Mutating an antibody Fv against the bacterial nucleoid-associated protein IVW54_07035

The binder covered a glycine-rich loop, the strands flanking it, and neighbouring helices bearing methionine, leucine and charged side chains. All structures and binding effects described here were computed, and none was measured.

Target sequence: MSDDLESGRPNFDIGSLLKQAQELQGKLKQMQEQAGDKVVESSSGGGMVRATVDGLMRVRKIEIDPALLAANDKAMLEDMVVAAINDGLRRAQEIVGSEINQINPFAMLKNPGE

Starting Fv: VH: QVQLVQSGAEVKKPGSSVKVSCKASGGTSKYEVFSWVRQAPGQGLEWMGSILAVINKGNYAQKFQGRVTITADESTSTAYMELSSLRSEDTAVYYCAREEESPLDHWGQGTLVTVSS VL: DIQMTQSPSSVSASVGDRVTITCRASQGNSYRLNWYQQKPGKAPKLLIYAASSLQSGVPSRFSGSGSGTDFTLTISSLQPEDFATYYCQQAGIYSTFGQGTKVEIK

The predicted pose of the binder on its target:
């Protein structure tokens, strides 16, 4: 009697869940690899300091206008470099965060046989 | 909140110069950047130049190089734009704008400069 | 100098329409593209900065996208207060505005 009925529980395919988990892992890996290709430019002091930052939160380049160096003000230069970098990091985080928020990992955990 | 107040309208003759002021108040930015943008009647926006006030160093659009001088007085939070050798096509509204938290997020009311013979 | 070309130069639209304005830069790799709205007799107002970042206080029906040389401003559902002229701006050490796009009532 009970052997003919699986007590009403759904047929749950562990192999399908493992495949869905592997697909999610693959998407996250692809996003990490693509994050390094996303770059933003930022600046401070009206363009006197420019920074290039990527989606892996790495500073790729700093460009400083010679007029800022000629001013011979170390503290100002350091402040502007910090400002340009922090702005670039914030922009890079916004880009990467926006792309991550578009992925719903739980949508990949659909019922088997769908 | 940053407020930008510009000097009043001016009428100039061809060949003369004009100097427009822009005073900022209420800002919190440690290193002030002012930009000057003009708009001829019925025309689009045209960037003229920008200045970093603390070092009084400006960058100018190539079109205006040699005719425009942008200066700033950090002690009064005031920027100036001087345009020389005026011609009738320089008739425009001249705006100052400032980067506080975002690019050109605050604008002055504009200063009409009319160049007529 | 970078040149900025907007298209279209004008668009006639009705309230509720989706409006798309494009901006093309003559040279690529600037992500410092900004969008401004200007109404007659008023100073310009910043809408979008860094291509896609919405300025504080700007309604969410405005959005920006693009990278490299091609950028887009979208108004998802046009409202009566959105009839204005829109400008893109490439901002760097030097700056350039597009020629503007006028959005008119049809």

Numbering ran sequentially along each chain. Binder residues are marked heavy or light; all others belong to the target. Each mutant was built from, and compared with, the best design so far, called the working design.

Heavy N59E with light S53K gave a predicted loss. Heavy Asn59 had grazed Gly46 and Met48, and light Ser53 had grazed Glu94. The mutant could not be placed reliably, and these faint contacts did not explain why.

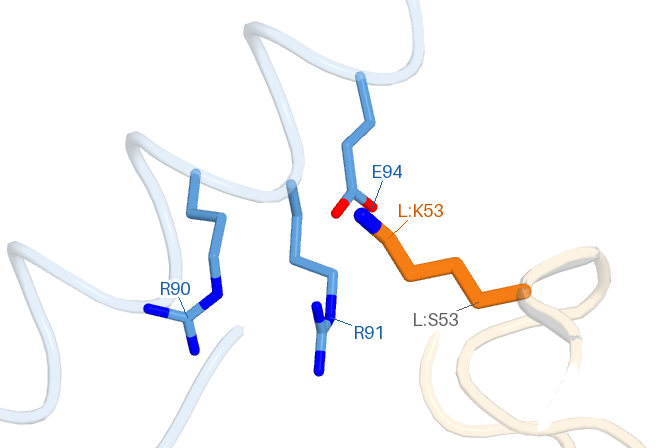
Light S53K, overlaid on the earlier pose, near Arg90, Arg91 and Glu94, with the old side chain gray, the new orange and target residues blue. The close-ups each come from a single predicted structure, whose polar contacts are dashed; the text follows the consensus of the predictions, so the two can differ.

Heavy L52E/I55T/N59D with light Y31D brought a predicted loss and an uncertain binding position. Heavy Leu52 and Ile55 had covered Met48, Leu68, Met76 and Met80, and light Tyr31 had met Val39 and Val40. Polar and acidic replacements probably suited these nonpolar surfaces poorly.

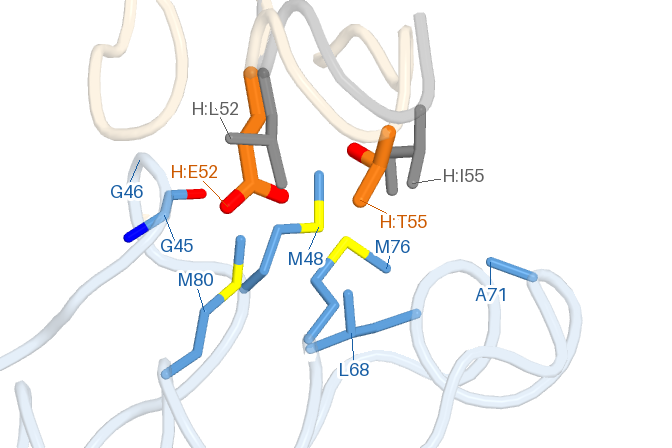
Heavy L52E/I55T, overlaid on the earlier pose, near Met48, Leu68, Met76 and Met80.

A predicted loss followed heavy Y31R/V33T, with no dependable pose. Heavy Tyr31 had rested against Met76 and Met80 while hydrogen-bonding to Asp79, and heavy Val33 had lain over Gly45 and Gly46. Both replacements were more polar, perhaps weakening that packing.

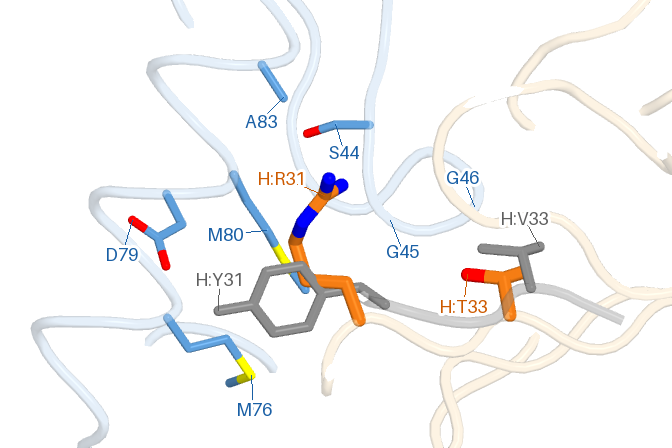
Heavy Y31R/V33T near Gly45, Gly46, Met76 and Asp79.

Heavy V33I/L52Y/N59S with light R32W produced a predicted loss and an unresolved placement. Larger side chains at heavy 33 and 52 may have crowded the glycine loop, though light Arg32, which had hydrogen-bonded to Ser43, changed too.

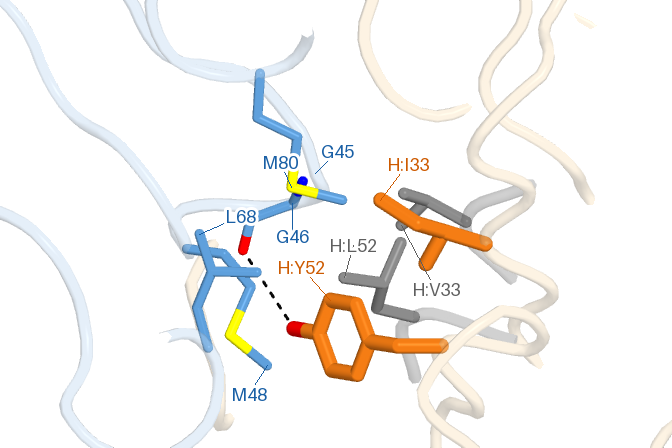
Heavy V33I/L52Y near Gly45, Gly46, Met48 and Met80.

Heavy K57A with light R32Y yielded a predicted gain and became the working design. In CDR-H2, alanine only brushed Met48 and Ala67, where lysine had packed. In CDR-L1, tyrosine gave up the Ser43 bond and lightly met Asp87 and Arg90. These sparser contacts did not explain the gain, although removing positive charge near Met48 or Arg90 may have helped.

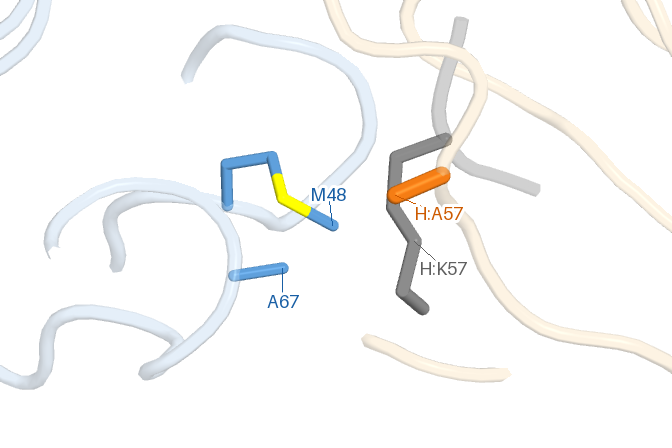
Heavy K57A beside Met48 and Ala67.

Heavy Y31P with light S53N caused a large predicted loss, leaving the pose in doubt. Proline could offer neither heavy Tyr31's broad ring nor its bond to Asp79, and may have bent CDR-H1. Light Ser53, by then hydrogen-bonded to Arg90, was also replaced.

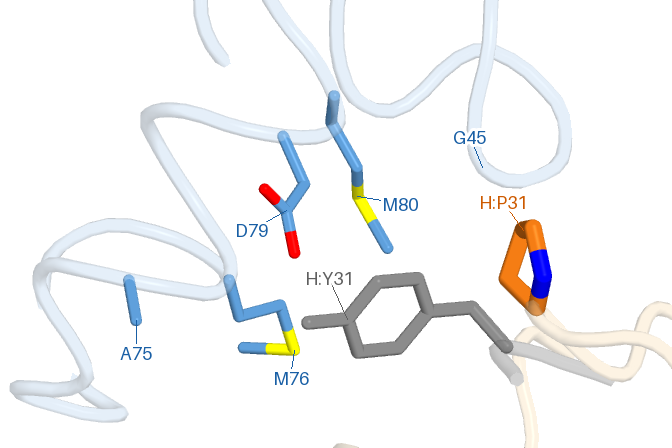
Heavy Y31P, overlaid on the earlier pose, near Met76, Asp79 and Met80.

Light S30D/Y31R left predicted binding essentially unchanged and was set aside. Both original residues had made only glancing contacts. Light Asp30 now met Val40 and Ile95, and light Arg31 formed a salt bridge with Glu41. Placing an acid against nonpolar residues may have offset the bridge.

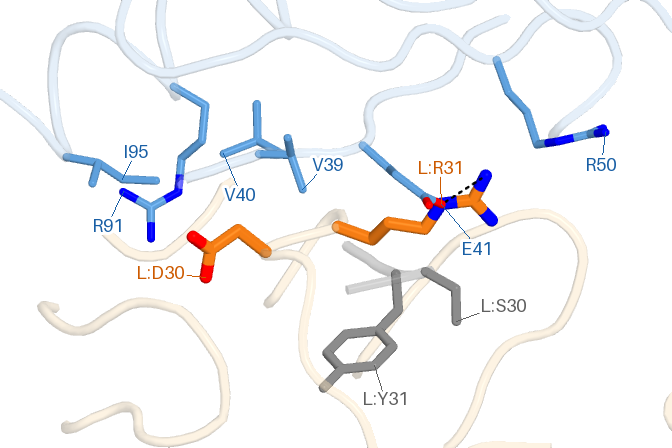
Light S30D/Y31R near Val40, Glu41 and Ile95.

With heavy L52I/I55E came a predicted loss and no trustworthy placement. Heavy Leu52 had touched Met48 and Met80, and heavy Ile55 had nestled among Met48, Ala67 and Leu68. Burying glutamate there was probably costly, though the altered branching at heavy 52 could also have mattered.

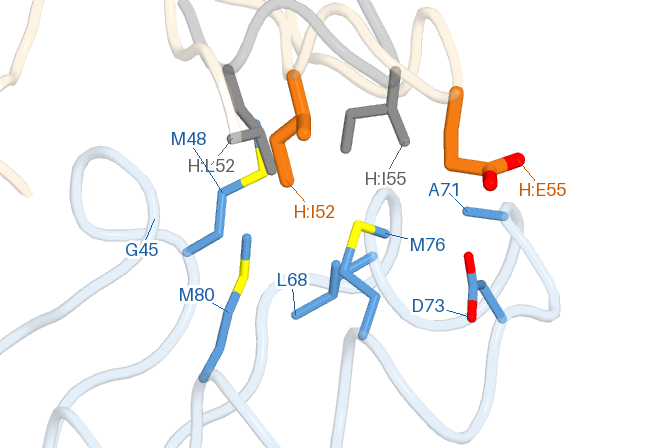
Heavy L52I/I55E near Met48, Leu68, Met76 and Met80.

Heavy S29R/P103A delivered a predicted gain and was carried forward. Neither position held a steady target contact before or after. Elsewhere, heavy Ile55 reached Ala71, and light Tyr32 settled against Ser42 and hydrogen-bonded to the Ser43 backbone. The effect seemed indirect, perhaps from CDR-H3 relaxing without its proline.

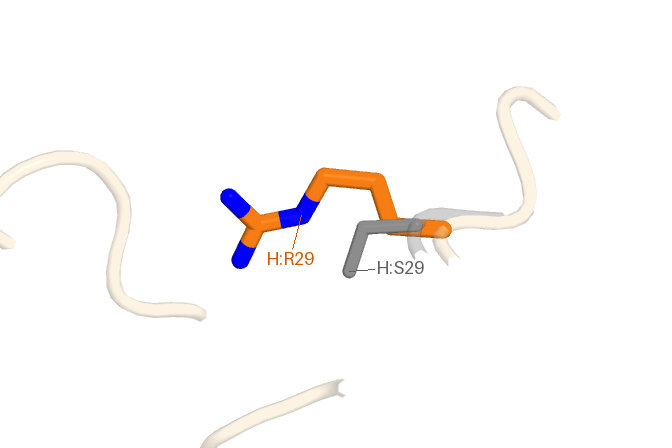
Heavy S29R, with no target residue close enough to draw.

Heavy K30S with light Y32I led to a predicted loss. Serine abandoned heavy Lys30's salt bridge with Asp79. Isoleucine met Glu41 and Ser42 but lacked light Tyr32's hydrogen bonds to Ser43 and Asp87 and its reach to Arg91. Either missing link could have contributed.

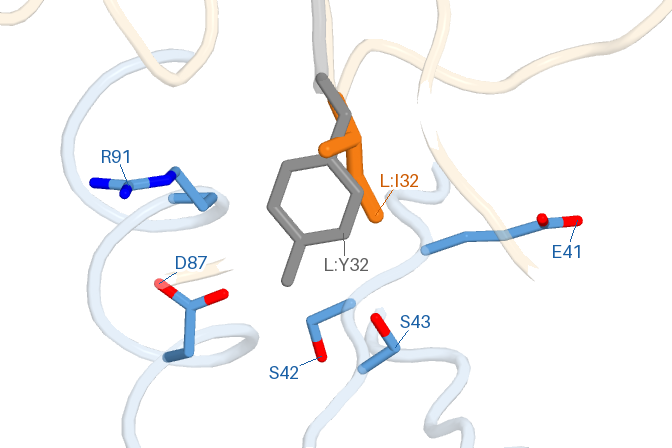
Light Y32I near Glu41, Ser42, Ser43, Asp87 and Arg91.

Heavy Y31K with light Y32S resulted in a predicted loss. Heavy Lys31 still touched Met76 and Met80 and formed a salt bridge with Asp79. Light Ser32 merely skimmed Arg91, shedding the tyrosine's packing and both hydrogen bonds, which made it the likelier cause.

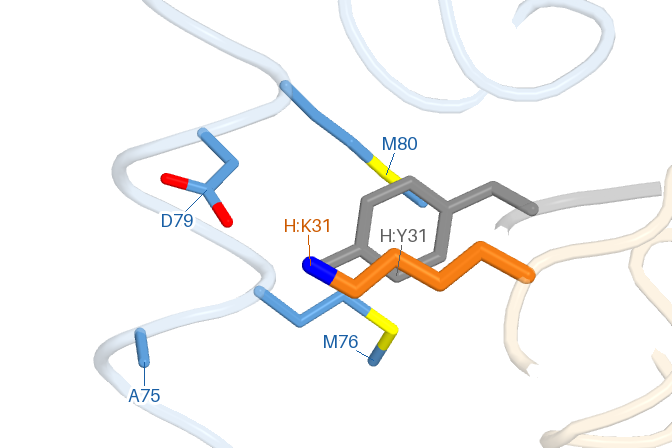
Heavy Y31K near Met76, Asp79 and Met80.

Heavy E101D/S102H with light G92N/I93V gave a large predicted gain and became the working design. In CDR-H3, heavy Ser102 had bonded only to Ser43; histidine leaned against that residue and hydrogen-bonded to its backbone and to Asp87. In CDR-L3, light Asn92 bonded to Ser43 and the Glu41 backbone, where glycine had held no steady contact, and light Val93 kept Arg50 while adding Gly47. Heavy Asn59 also bonded to the Gly46 backbone, and heavy Ile55 gained Met48. Together these apparently outweighed losing heavy Glu101's salt bridge with Arg90 and light Tyr32's bond to Ser43.

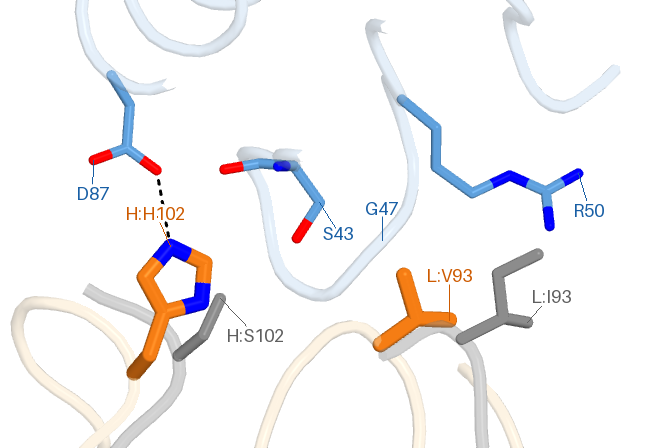
Heavy S102H and light I93V near Ser43, Gly47, Arg50 and Asp87.

For heavy L52F/I55K with light S30A/Y32P, the outcome was a predicted loss. Heavy Phe52 added Met76 and light Ala30 reached Val40 and Ile95, but heavy Lys55 relinquished Met48 and Ala67, and light Pro32 lost Asp87. Heavy His102 and light Asn92 also lost their bonds to the target backbone, which the extra contacts seemingly could not repay.

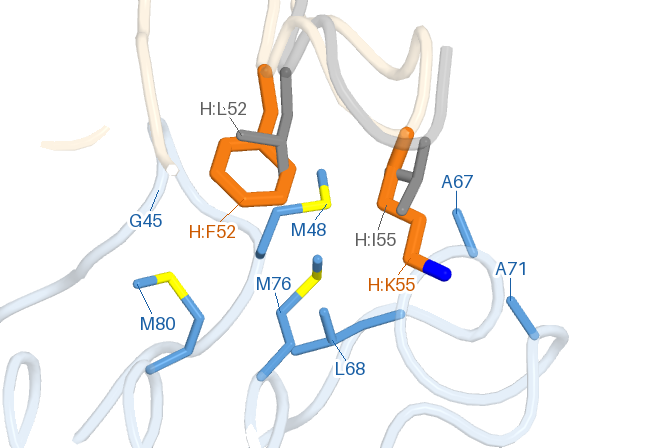
Heavy L52F/I55K near Met48, Ala67, Leu68 and Met76.

Heavy E100D with light A91S was predicted to be about neutral and was not kept. Neither position steadily touched the target in either form. Light Ser30 gained a bond to the Glu41 backbone, possibly cancelled by heavy Asp101 approaching the similarly charged Asp87.

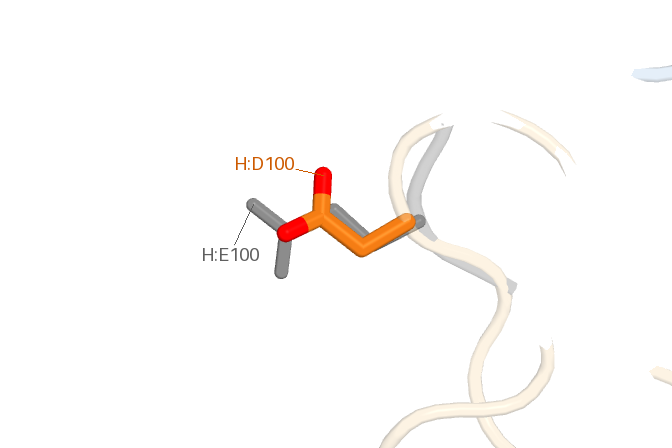
Heavy E100D, with no target residue in drawing range.

Heavy L104F with light A91S made no appreciable predicted difference and was dropped. Old and new side chains alike lacked lasting target contacts, so the added ring apparently offered the interface nothing.

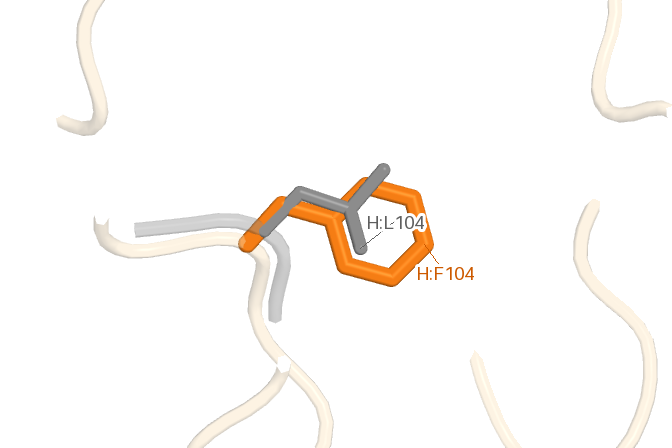
Heavy L104F, with no target residue near enough to show.

Heavy G58A with light A91S held predicted binding level, and the working design stayed. A faint touch between heavy Gly58 and Met48 disappeared, seemingly at little cost, while light 91 remained disengaged.

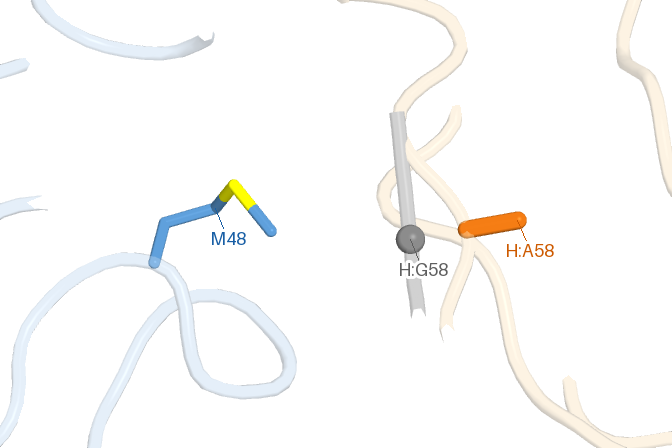
Heavy G58A near Met48.

Heavy A57K/H102S with light S30I/Y32R incurred a large predicted loss. The binder shifted, and heavy Lys57 and light Ile30 found no steady partner. Heavy Ser102 and light Arg32 lacked their predecessors' bonds to Asp87, and the arginine, although bonded to the Glu41 backbone, sat near the positive Arg91. Heavy Ile55 slipped off Met48 and Ala67, and heavy Asn59 released Gly46. New light-chain contacts with Ser43 and Arg50 apparently did not compensate.

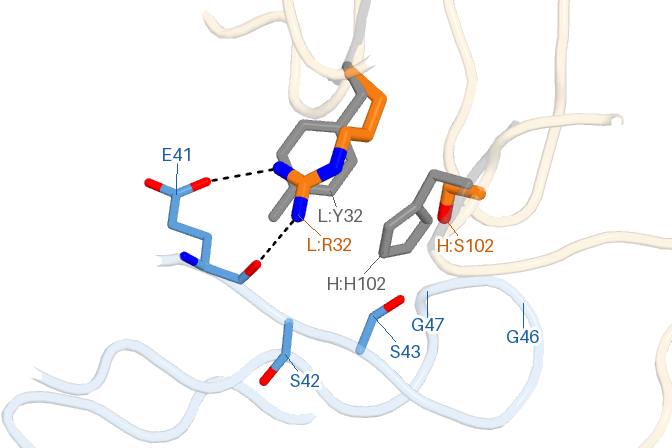
Heavy H102S and light Y32R near Glu41, Ser43 and Gly46, with the old binder overlaid on the new pose.

Heavy L52H with light Y32F showed a predicted loss. Heavy His52 kept leucine's neighbours, Gly45, Met48 and Met80, but brought polarity to a greasy patch. Light Phe32 still touched Asp87 but had no hydroxyl to bond with it, and lost Arg91. Either change could have been responsible.

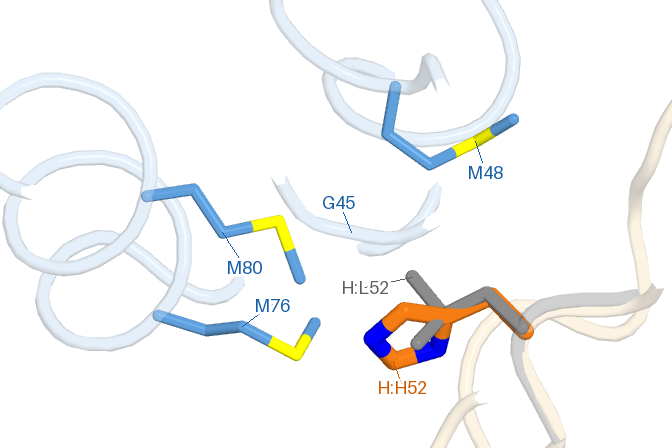
Heavy L52H near Gly45, Met48, Met76 and Met80.

The best design overall carried heavy S29R/K57A/E101D/S102H/P103A and light R32Y/G92N/I93V. It showed a large predicted gain over the start, with moderate confidence in the modelled interface.

Final Fv: VH: QVQLVQSGAEVKKPGSSVKVSCKASGGTRKYEVFSWVRQAPGQGLEWMGSILAVINAGNYAQKFQGRVTITADESTSTAYMELSSLRSEDTAVYYCAREEDHALDHWGQGTLVTVSS VL: DIQMTQSPSSVSASVGDRVTITCRASQGNSYYLNWYQQKPGKAPKLLIYAASSLQSGVPSRFSGSGSGTDFTLTISSLQPEDFATYYCQQANVYSTFGQGTKVEIK

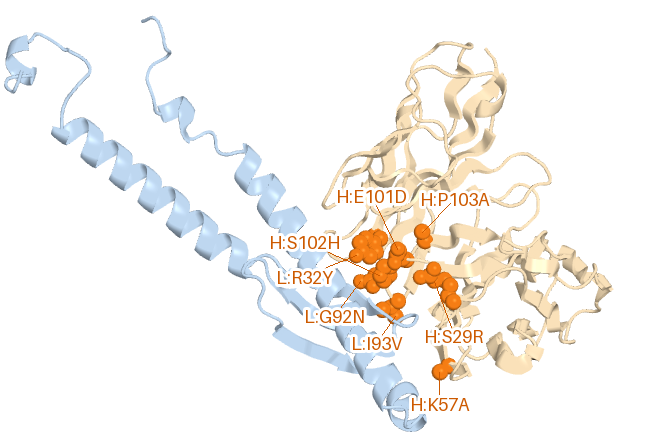
The final complex, with the target pale blue, the binder pale orange and side chains differing from the start as orange spheres.

Because mutations came in groups, individual preferences remained inferences. On the heavy side, the predictions favored aliphatic Leu52 and Ile55 over the patch formed by Met48, Leu68, Met76 and Met80, and compact Val33 against the glycine loop. Heavy Tyr31 suited the boundary between the methionines and Asp79, with heavy Lys30 supplying a complementary charge. Around Glu41, Ser43, Gly46 and Asp87, they favored hydrogen-bonding side chains with enough reach: heavy Asn59 and His102, and light Tyr32 and Asn92. Small nonpolar residues served at heavy 57 and, beside Gly47 and Arg50, at light 93.

The predictions disfavored charge or polarity at heavy 52 and 55, added bulk against the glycine loop, proline at heavy 31 or light 32, and replacements that broke the bonds to Asp87. Extra contacts alone did not ensure a predicted gain; the favored design covered the methionine patch while hydrogen-bonding to both the target's exposed backbone and Asp87.